The target is the bromodomain of transcription factor GTE10 from Arabidopsis thaliana.

Target sequence: YTVASVMKECETLLNRLWSHKSGWPFRTPVDPVMLNIPDYFNVIKHPMDLGTIRSRLCKGEYSSPLDFAADVRLTFSNSIAYNPPGNQFHTMAQGISKYFESGWKSI

Starting antibody Fv, with heavy (HC) and light (LC) chains each numbered sequentially: VH: QVQLVQSGAEVKKPGSSVKVSCKASGGTFSNYVIHWVRQAPGQGLEWIGRINPKFDLTNYNQKFKGRATITADKSTSTAYMELSSLRSEDTAVYYCARPDKDPLGLIAYWGQGTLVTVSS VL: QIQLTQSPSSLSASVGDRVTITCSASSSVSSIYWYQQKPGKAPKAWIYYTSNLQSGVPSRFSGSGSGTDYTLTISSLQPEDFATYYCQQSRGMLTTFGGGTKVEIK

Predicted complex (target, then binder):
Amino acid sequence: YTVASVMKECETLLNRLWSHKSGWPFRTPVDPVMLNIPDYFNVIKHPMDLGTIRSRLCKGEYSSPLDFAADVRLTFSNSIAYNPPGNQFHTMAQGISKYFESGWKSI
Amino acid sequence: QVQLVQSGAEVKKPGSSVKVSCKASGGTFSNYVIHWVRQAPGQGLEWIGRINPKFDLTNYNQKFKGRATITADKSTSTAYMELSSLRSEDTAVYYCARPDKDPLGLIAYWGQGTLVTVSS
Amino acid sequence: QIQLTQSPSSLSASVGDRVTITCSASSSVSSIYWYQQKPGKAPKAWIYYTSNLQSGVPSRFSGSGSGTDYTLTISSLQPEDFATYYCQQSRGMLTTFGGGTKVEIK
């Protein structure tokens, strides 16, 4: 039950999210110019992505596993909020979010 | 000097397919999305979909999912829109269109349009 | 998909009249774009980010709105303003156009 051992389990789960079939859209920060989505930052006030989360884990910037889980949930909830139902990224975010929550129960 | 030049008019029978091309010049092709928009005679503008050639990423109007296929060939700076299972209500002018860099997302450049007529 | 409803679908007005066109979104959007189209021509970009006029657009045109309700206004209608005007939005990489408003000069 050490914080260090739980954070190692978080790293393992993050690596599974990264490699998940629906993980690729979430690996880097959303780039509104490259994607031509001019309203992204009008809708999403707190951007997050798995790459940023990985960097924070590597640098020891999470003081609690709950803060890690909050950032993972934010990553997927941002996609669900920005992309309407029927959009492929909405569907992918829902699926990988369920995968995360299943793995999170074991932590 | 952005130009979007489309393929010529087509006459098609119901049940067939049409593939309209859009050759872009002026700027780096892969840096810009290409939209496809149609307009039936006397009707409004109807968005079909878009492609981001850099990522081969497509988004479609749900009305056209299953019938429309948008592709891009970066080597020829050409986007394509193919519409299958044609019906008489698909008779329209089909436009390709491209946004500007600034303002972002404004669809500033339009092709000349391609008339597709579906008749038996 | 977000639906855009334009009103009216057509109107007739005299030169010098103030004309207002509305665009209602089925759910909140960040901004609206406007296009002018004349018969036989491709649409022209007209207004971006709700209220900014594209280069070459006369100052008698203005745009406003927020949330679900947006307007395009022509303060003093001129003969060259005879056209159909379309609103547009692109939330979530899914673009929709309004049904258009045809403006006719009496």

All structures and binding effects described here are inferred by computation, not measured.

## Variant 1: LC R91I

LC R91 rests against target V43 and hydrogen-bonds to the backbone of target A81. What happens when isoleucine replaces it?

Prediction: Affinity is expected to stay about the same, so the starting design remains the reference, the best so far. Isoleucine only grazes target D39, and LC contacts with target N42 and N87 disappear. A new hydrogen bond from the HC G105 backbone to target N36 may offset these losses.

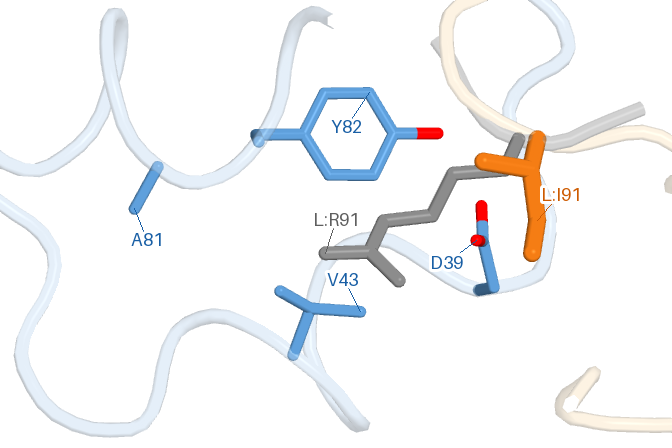
LC R91I near target D39, V43, A81 and Y82, with the old side chain gray, the new one orange and target residues blue. Here and below, any dashes link polar atoms that lie close in one sampled model; a bond that most other predictions lack is treated as absent in the text.

## Variant 2: LC M93L

LC M93 lies against target I37 and F89. How does leucine compare?

Prediction: The two are about level by the score, and the reference stands. Leucine reaches the same residues, suggesting that this nonpolar patch accepts either hydrophobic side chain. Nearby, LC R91 loses its bond to target A81.

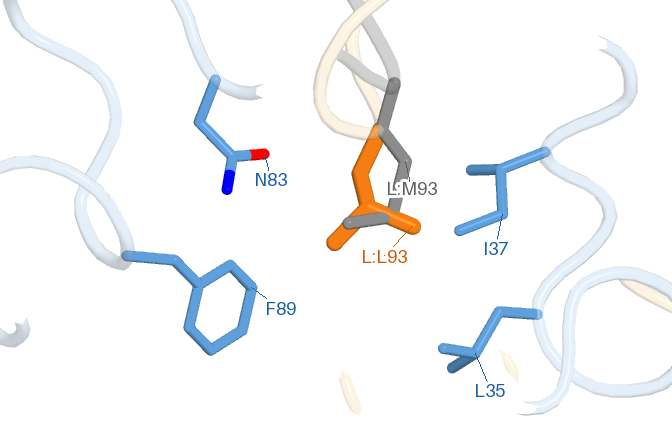
LC M93L beside target L35, I37, N83 and F89.

## Variant 3: HC R50K

HC R50 hydrogen-bonds to the backbone of target L35 and N36. What is the effect of lysine here?

Prediction: The result is a large predicted loss, and arginine stays. The variant cannot be placed reliably on the target. Lysine keeps the charge, but its single amino group probably cannot bridge neighboring backbone carbonyls as arginine's broad guanidinium group can.

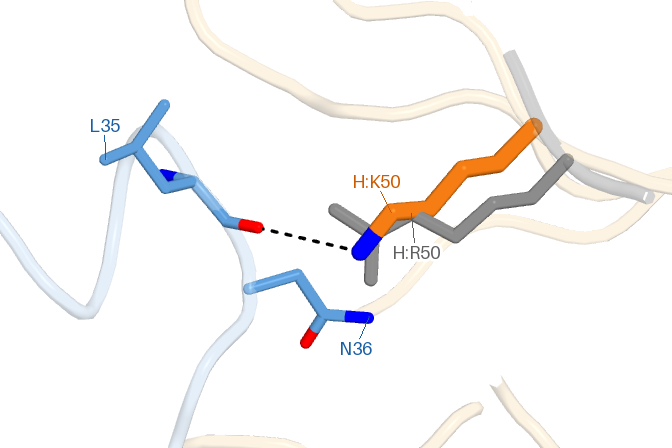
HC R50K with target L35 and N36.

## Variant 4: LC G92S and L94Y

LC G92 bonds through its backbone to target Y82 and N87, while LC L94 only brushes target P84 and N87. How do serine and tyrosine fare together?

Prediction: The pair is expected to enhance affinity greatly, and this variant becomes the reference. LC S92 sits against target Y82, hydrogen-bonds to target N83, and makes backbone bonds to target D39 and Y82. LC Y94 leans on target P84 and hydrogen-bonds to target N87. Elsewhere, HC L104 reaches target P32, and LC R91 loses its bond to target A81.

Hydroxyls suit asparagine amides, and aromatic rings fit well against proline, which plausibly explains the gain. Neither substitution can be credited alone.

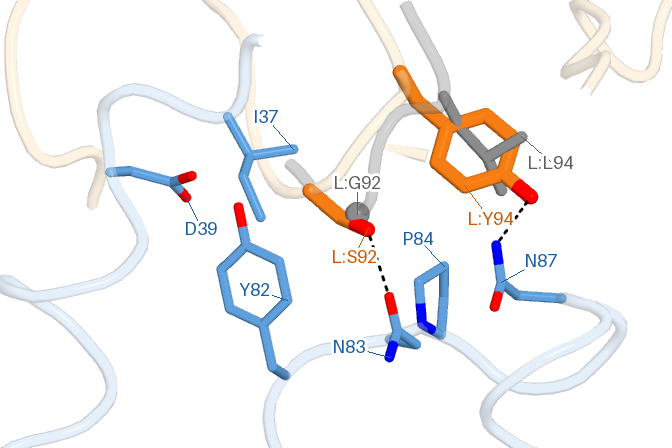
LC G92S and L94Y among target I37, D39, Y82, N83, P84 and N87.

## Variant 5: HC Y32N

HC Y32 has no lasting contact with the target. Does a change to asparagine matter?

Prediction: It brings a predicted gain and is carried forward. Asparagine makes no persistent contact either, but the HC D100 backbone now bonds to target N36. The smaller residue may let the neighboring loop settle differently.

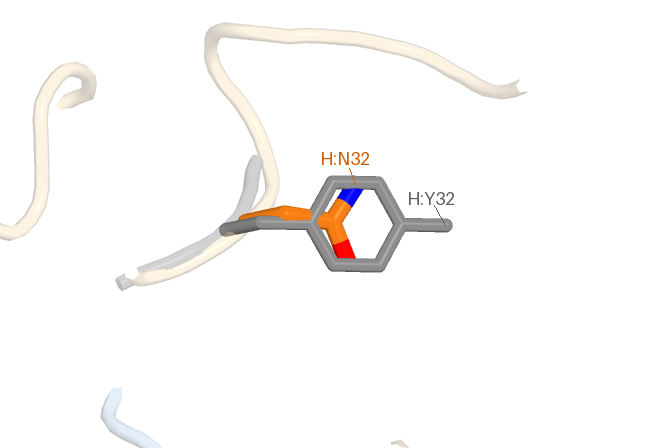
HC Y32N, with no target residue close enough to show.

## Variant 6: HC D100E and G105N

The HC D100 backbone bonds to target N36, and HC G105 lies at the edge of contact with target N36 and P38. What follows from glutamate and asparagine at these positions?

Prediction: This variant is far inferior by the score and is dropped. No dependable binding arrangement emerges. Asparagine may crowd the space that glycine leaves, though the paired substitutions do not isolate a cause.

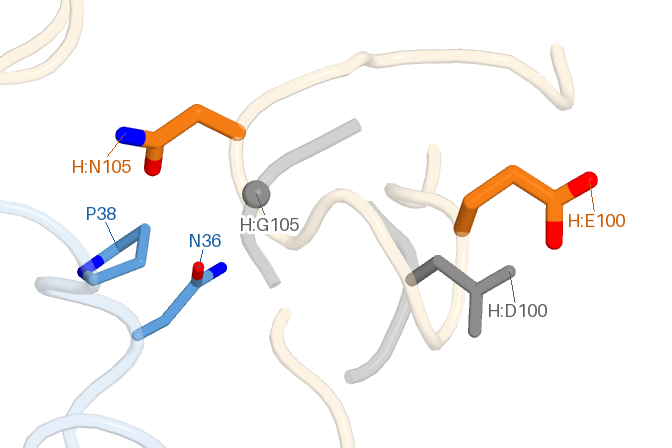
HC D100E and G105N near target N36 and P38.

## Variant 7: HC D102S

HC D102 sits in CDR-H3, the third HC binding loop, without steadily touching the target. What does serine do here?

Prediction: Serine is expected to reduce affinity, so aspartate is retained. The new residue also stays out of regular contact. HC K101 loses its packing against target V33, while the HC G105 backbone gains a bond to target N36. The loop may shift, but these contacts do not clearly explain the loss.

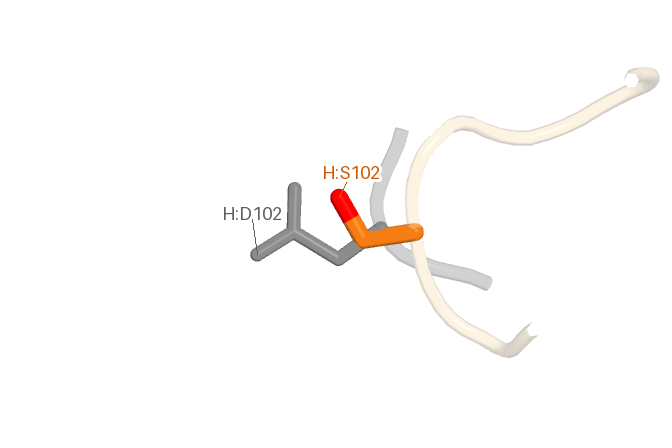
HC D102S, with no target residue within drawing range.

## Variant 8: HC K54L

HC K54 lies alongside target M34. How does a swap to leucine turn out?

Prediction: Little change in affinity is expected, and the reference keeps lysine. Leucine also meets target M34, which suggests that this contact relies on hydrocarbon more than charge. HC N32 gains a bond to target N36, while LC M93 loses contact with target L35.

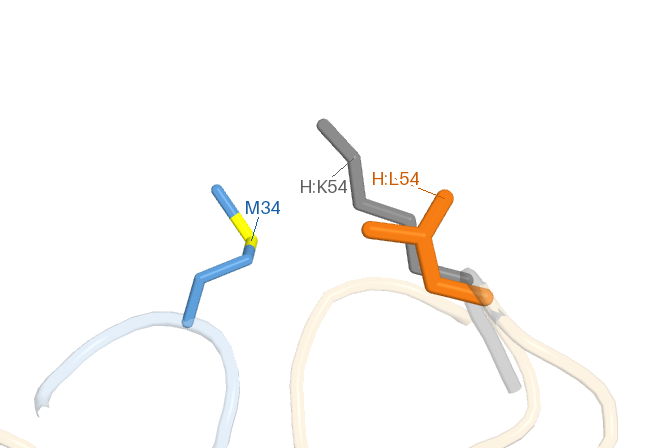
HC K54L next to target M34.

## Variant 9: LC S92P

LC S92 touches target Y82, bonds to it through the backbone, and hydrogen-bonds to target N83. What happens with proline?

Prediction: A large predicted loss leaves serine in place. The modelled complex is too uncertain to assign contacts. Proline lacks both a hydroxyl and a backbone NH, and it restricts loop shape, so it probably disrupts this hydrogen-bond network.

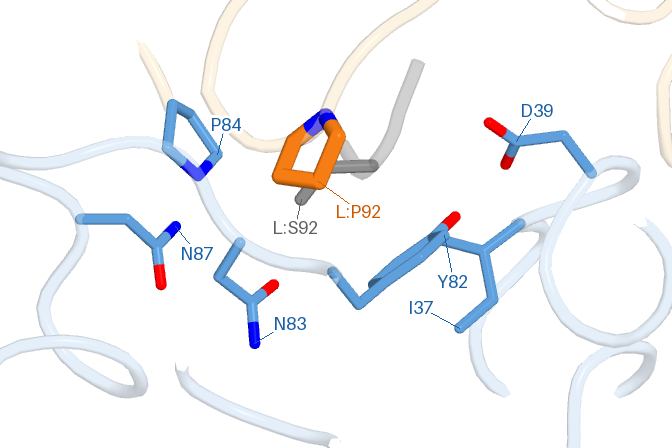
LC S92P laid onto the reference pose, with target I37, D39, Y82, N83, P84 and N87.

## Variant 10: HC L104D

HC L104 nestles among target P32, V33, N36 and P38. How does aspartate fare there?

Prediction: It is expected to reduce affinity sharply and is not kept. The variant finds no convincing position on the target. A likely reason is that a short, charged side chain fills this mostly nonpolar patch poorly and is costly to remove from water.

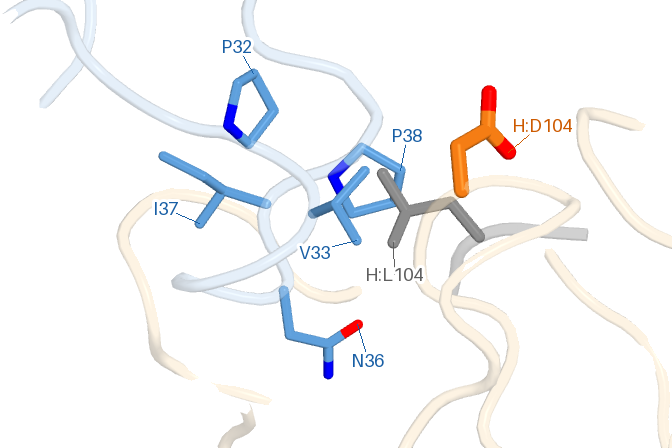
HC L104D amid target P32, V33, N36, I37 and P38.

## Variant 11: HC G105M

HC G105 makes only glancing contact with target N36 and P38. What does methionine change?

Prediction: The variant is far inferior by the score, and glycine remains. Its placement is unresolved. Together with the variant containing HC G105N, this suggests that the position has little room for a side chain or needs glycine's backbone freedom.

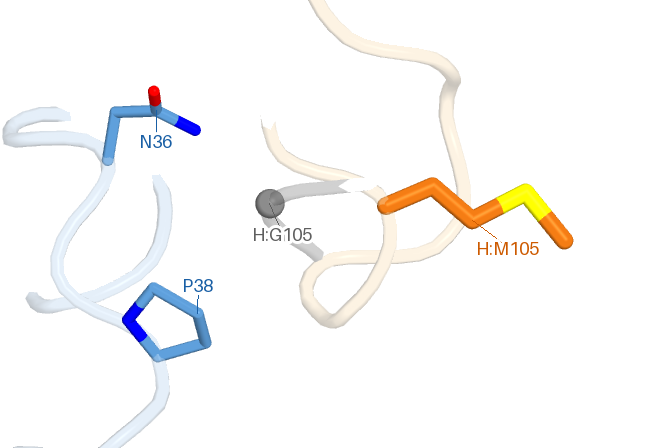
HC G105M beside target N36 and P38.

## Variant 12: HC R50K

In the current reference, HC R50 still bonds to the backbone of target L35 and N36. How does lysine perform now that LC S92, LC Y94 and HC N32 are present?

Prediction: Again there is a large predicted loss, and arginine is kept. No trustworthy complex emerges, so the gains elsewhere apparently cannot replace arginine's hydrogen-bonding geometry.

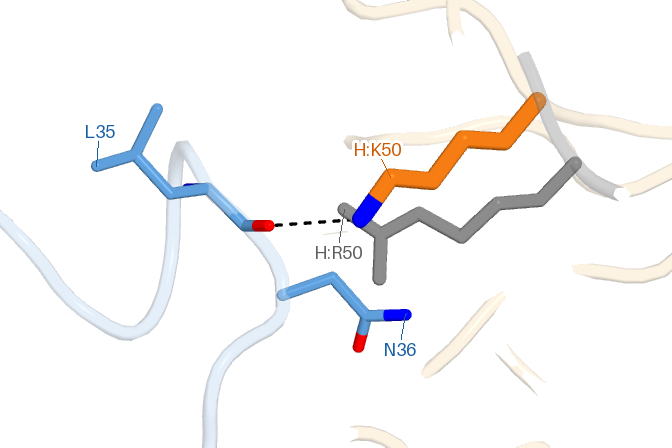
HC R50K near target L35 and N36.

## Variant 13: HC D100L

HC D100 engages target N36 through its backbone. What is the outcome with leucine?

Prediction: This variant is superior by the score and becomes the reference. The backbone bond persists, HC N32 gains a hydrogen bond to target N36, and LC M93 loses contact with target L35. Leucine adds no target packing of its own, so it may help indirectly by arranging the loops around target N36.

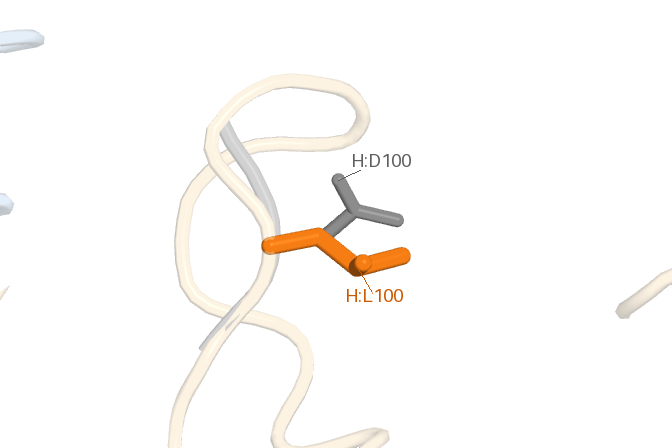
HC D100L, shown without target residues.

## Variant 14: HC K101A and LC Y94N

HC K101 contacts target V33. LC Y94 lies against target P84 and N87 and hydrogen-bonds to the latter. What results from alanine and asparagine, respectively?

Prediction: The combination is expected to reduce affinity greatly and is discarded. Alanine hardly reaches target V33, and asparagine holds no stable contact. The bonds from HC N32 to target N36 and from LC S92 to target D39 also vanish. Both side chains are probably too short to keep the earlier packing, but their shares of the loss are unknown.

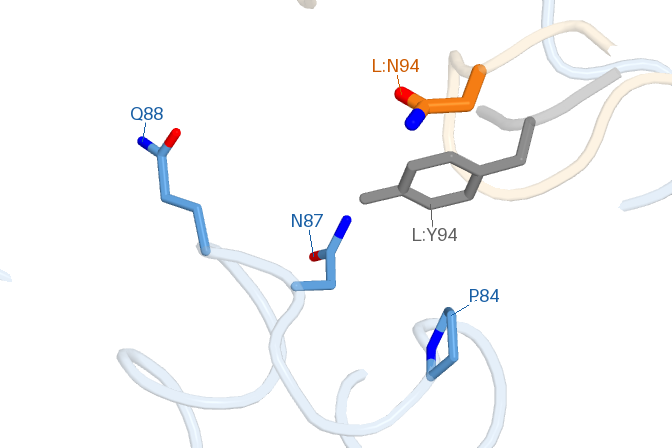
LC Y94N with target P84, N87 and Q88.

## Variant 15: LC Y33M

LC Y33 just skims target P38. How does methionine compare?

Prediction: It gives a large predicted loss, so tyrosine stays. Methionine makes no sustained target contact. The HC L100 bond to target N36, a salt bridge from LC R91 to target D39, and LC Y94 packing against target N87 are all lost. The tyrosine ring may therefore support the surrounding binding loops.

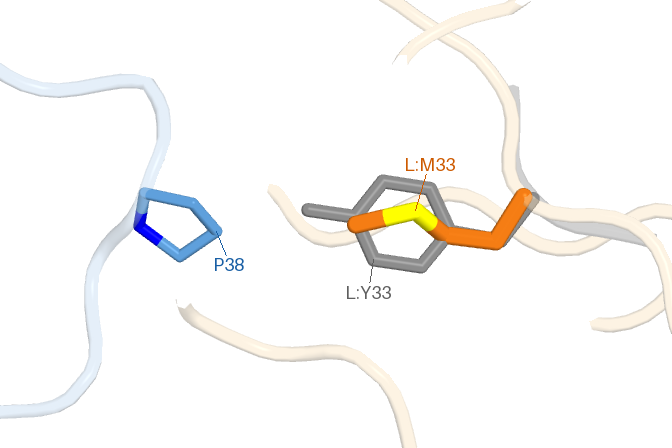
LC Y33M near target P38.

## Variant 16: LC S90R

LC S90 lightly touches target P38 and D39. What does arginine do in its place?

Prediction: The variant is far inferior by the score, and the reference is unchanged. Arginine hydrogen-bonds to the backbone and side chain of target N36 and presses against target P38, but LC Y94 loses both its bond and its packing with target N87. The added bulk may displace interactions worth more than the new ones.

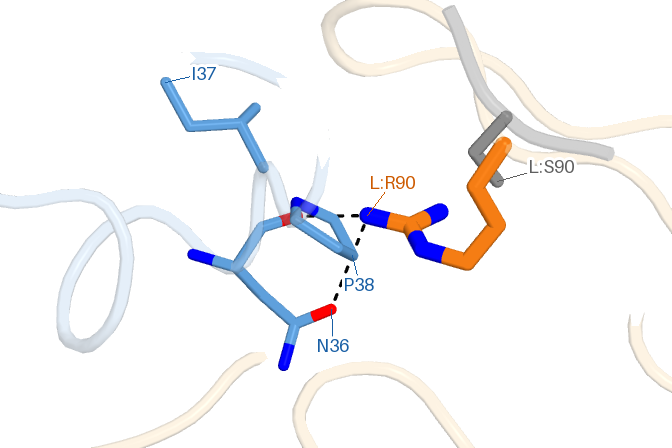
LC S90R beside target N36, I37 and P38.

## The resulting design

Variant 13 is the best overall, combining HC Y32N and D100L with LC G92S and L94Y. It shows a large predicted gain over the start, and its interface is modelled with confidence.

Final sequence: VH: QVQLVQSGAEVKKPGSSVKVSCKASGGTFSNNVIHWVRQAPGQGLEWIGRINPKFDLTNYNQKFKGRATITADKSTSTAYMELSSLRSEDTAVYYCARPLKDPLGLIAYWGQGTLVTVSS VL: QIQLTQSPSSLSASVGDRVTITCSASSSVSSIYWYQQKPGKAPKAWIYYTSNLQSGVPSRFSGSGSGTDYTLTISSLQPEDFATYYCQQSRSMYTTFGGGTKVEIK

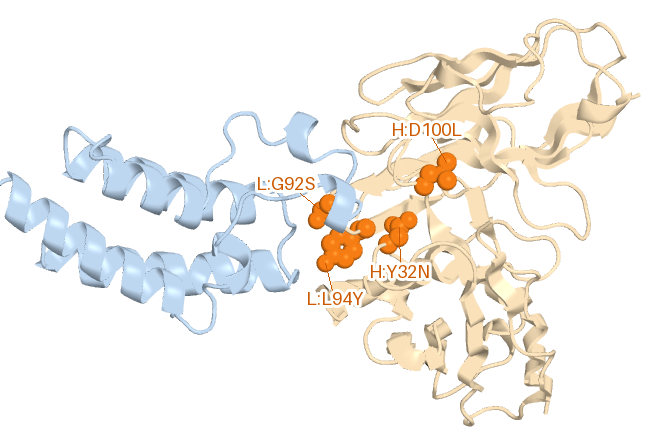
The whole final complex, with the target pale blue, the binder pale orange and the substituted side chains as orange spheres.

## What this target favors

The predictions favor a binder that surrounds target N36 and covers its nonpolar neighbors. Arginine at HC 50 bonds to the target backbone, while HC N32 and the HC L100 backbone add hydrogen bonds to target N36, and HC V33 and P99 flank it. Hydrophobic HC L104 covers target P32, V33 and P38, and aromatic HC F55 meets target M34 and L35.

Around target Y82 to N87, the favored combination is a small hydroxyl side chain at LC 92 with tyrosine at LC 94. LC 93 accepts methionine or leucine against target F89, and HC 54 accepts lysine or leucine. LC R91 ends up paired with target D39, although isoleucine is tolerated in the starting design.

The predictions argue against lysine at HC 50, aspartate at HC 104, proline at LC 92, bulk at HC 105 or LC 90, and shortening HC K101 and LC Y94 together. They also favor keeping LC Y33 and HC D102, which touch the target little or not at all but may hold the binding loops in shape.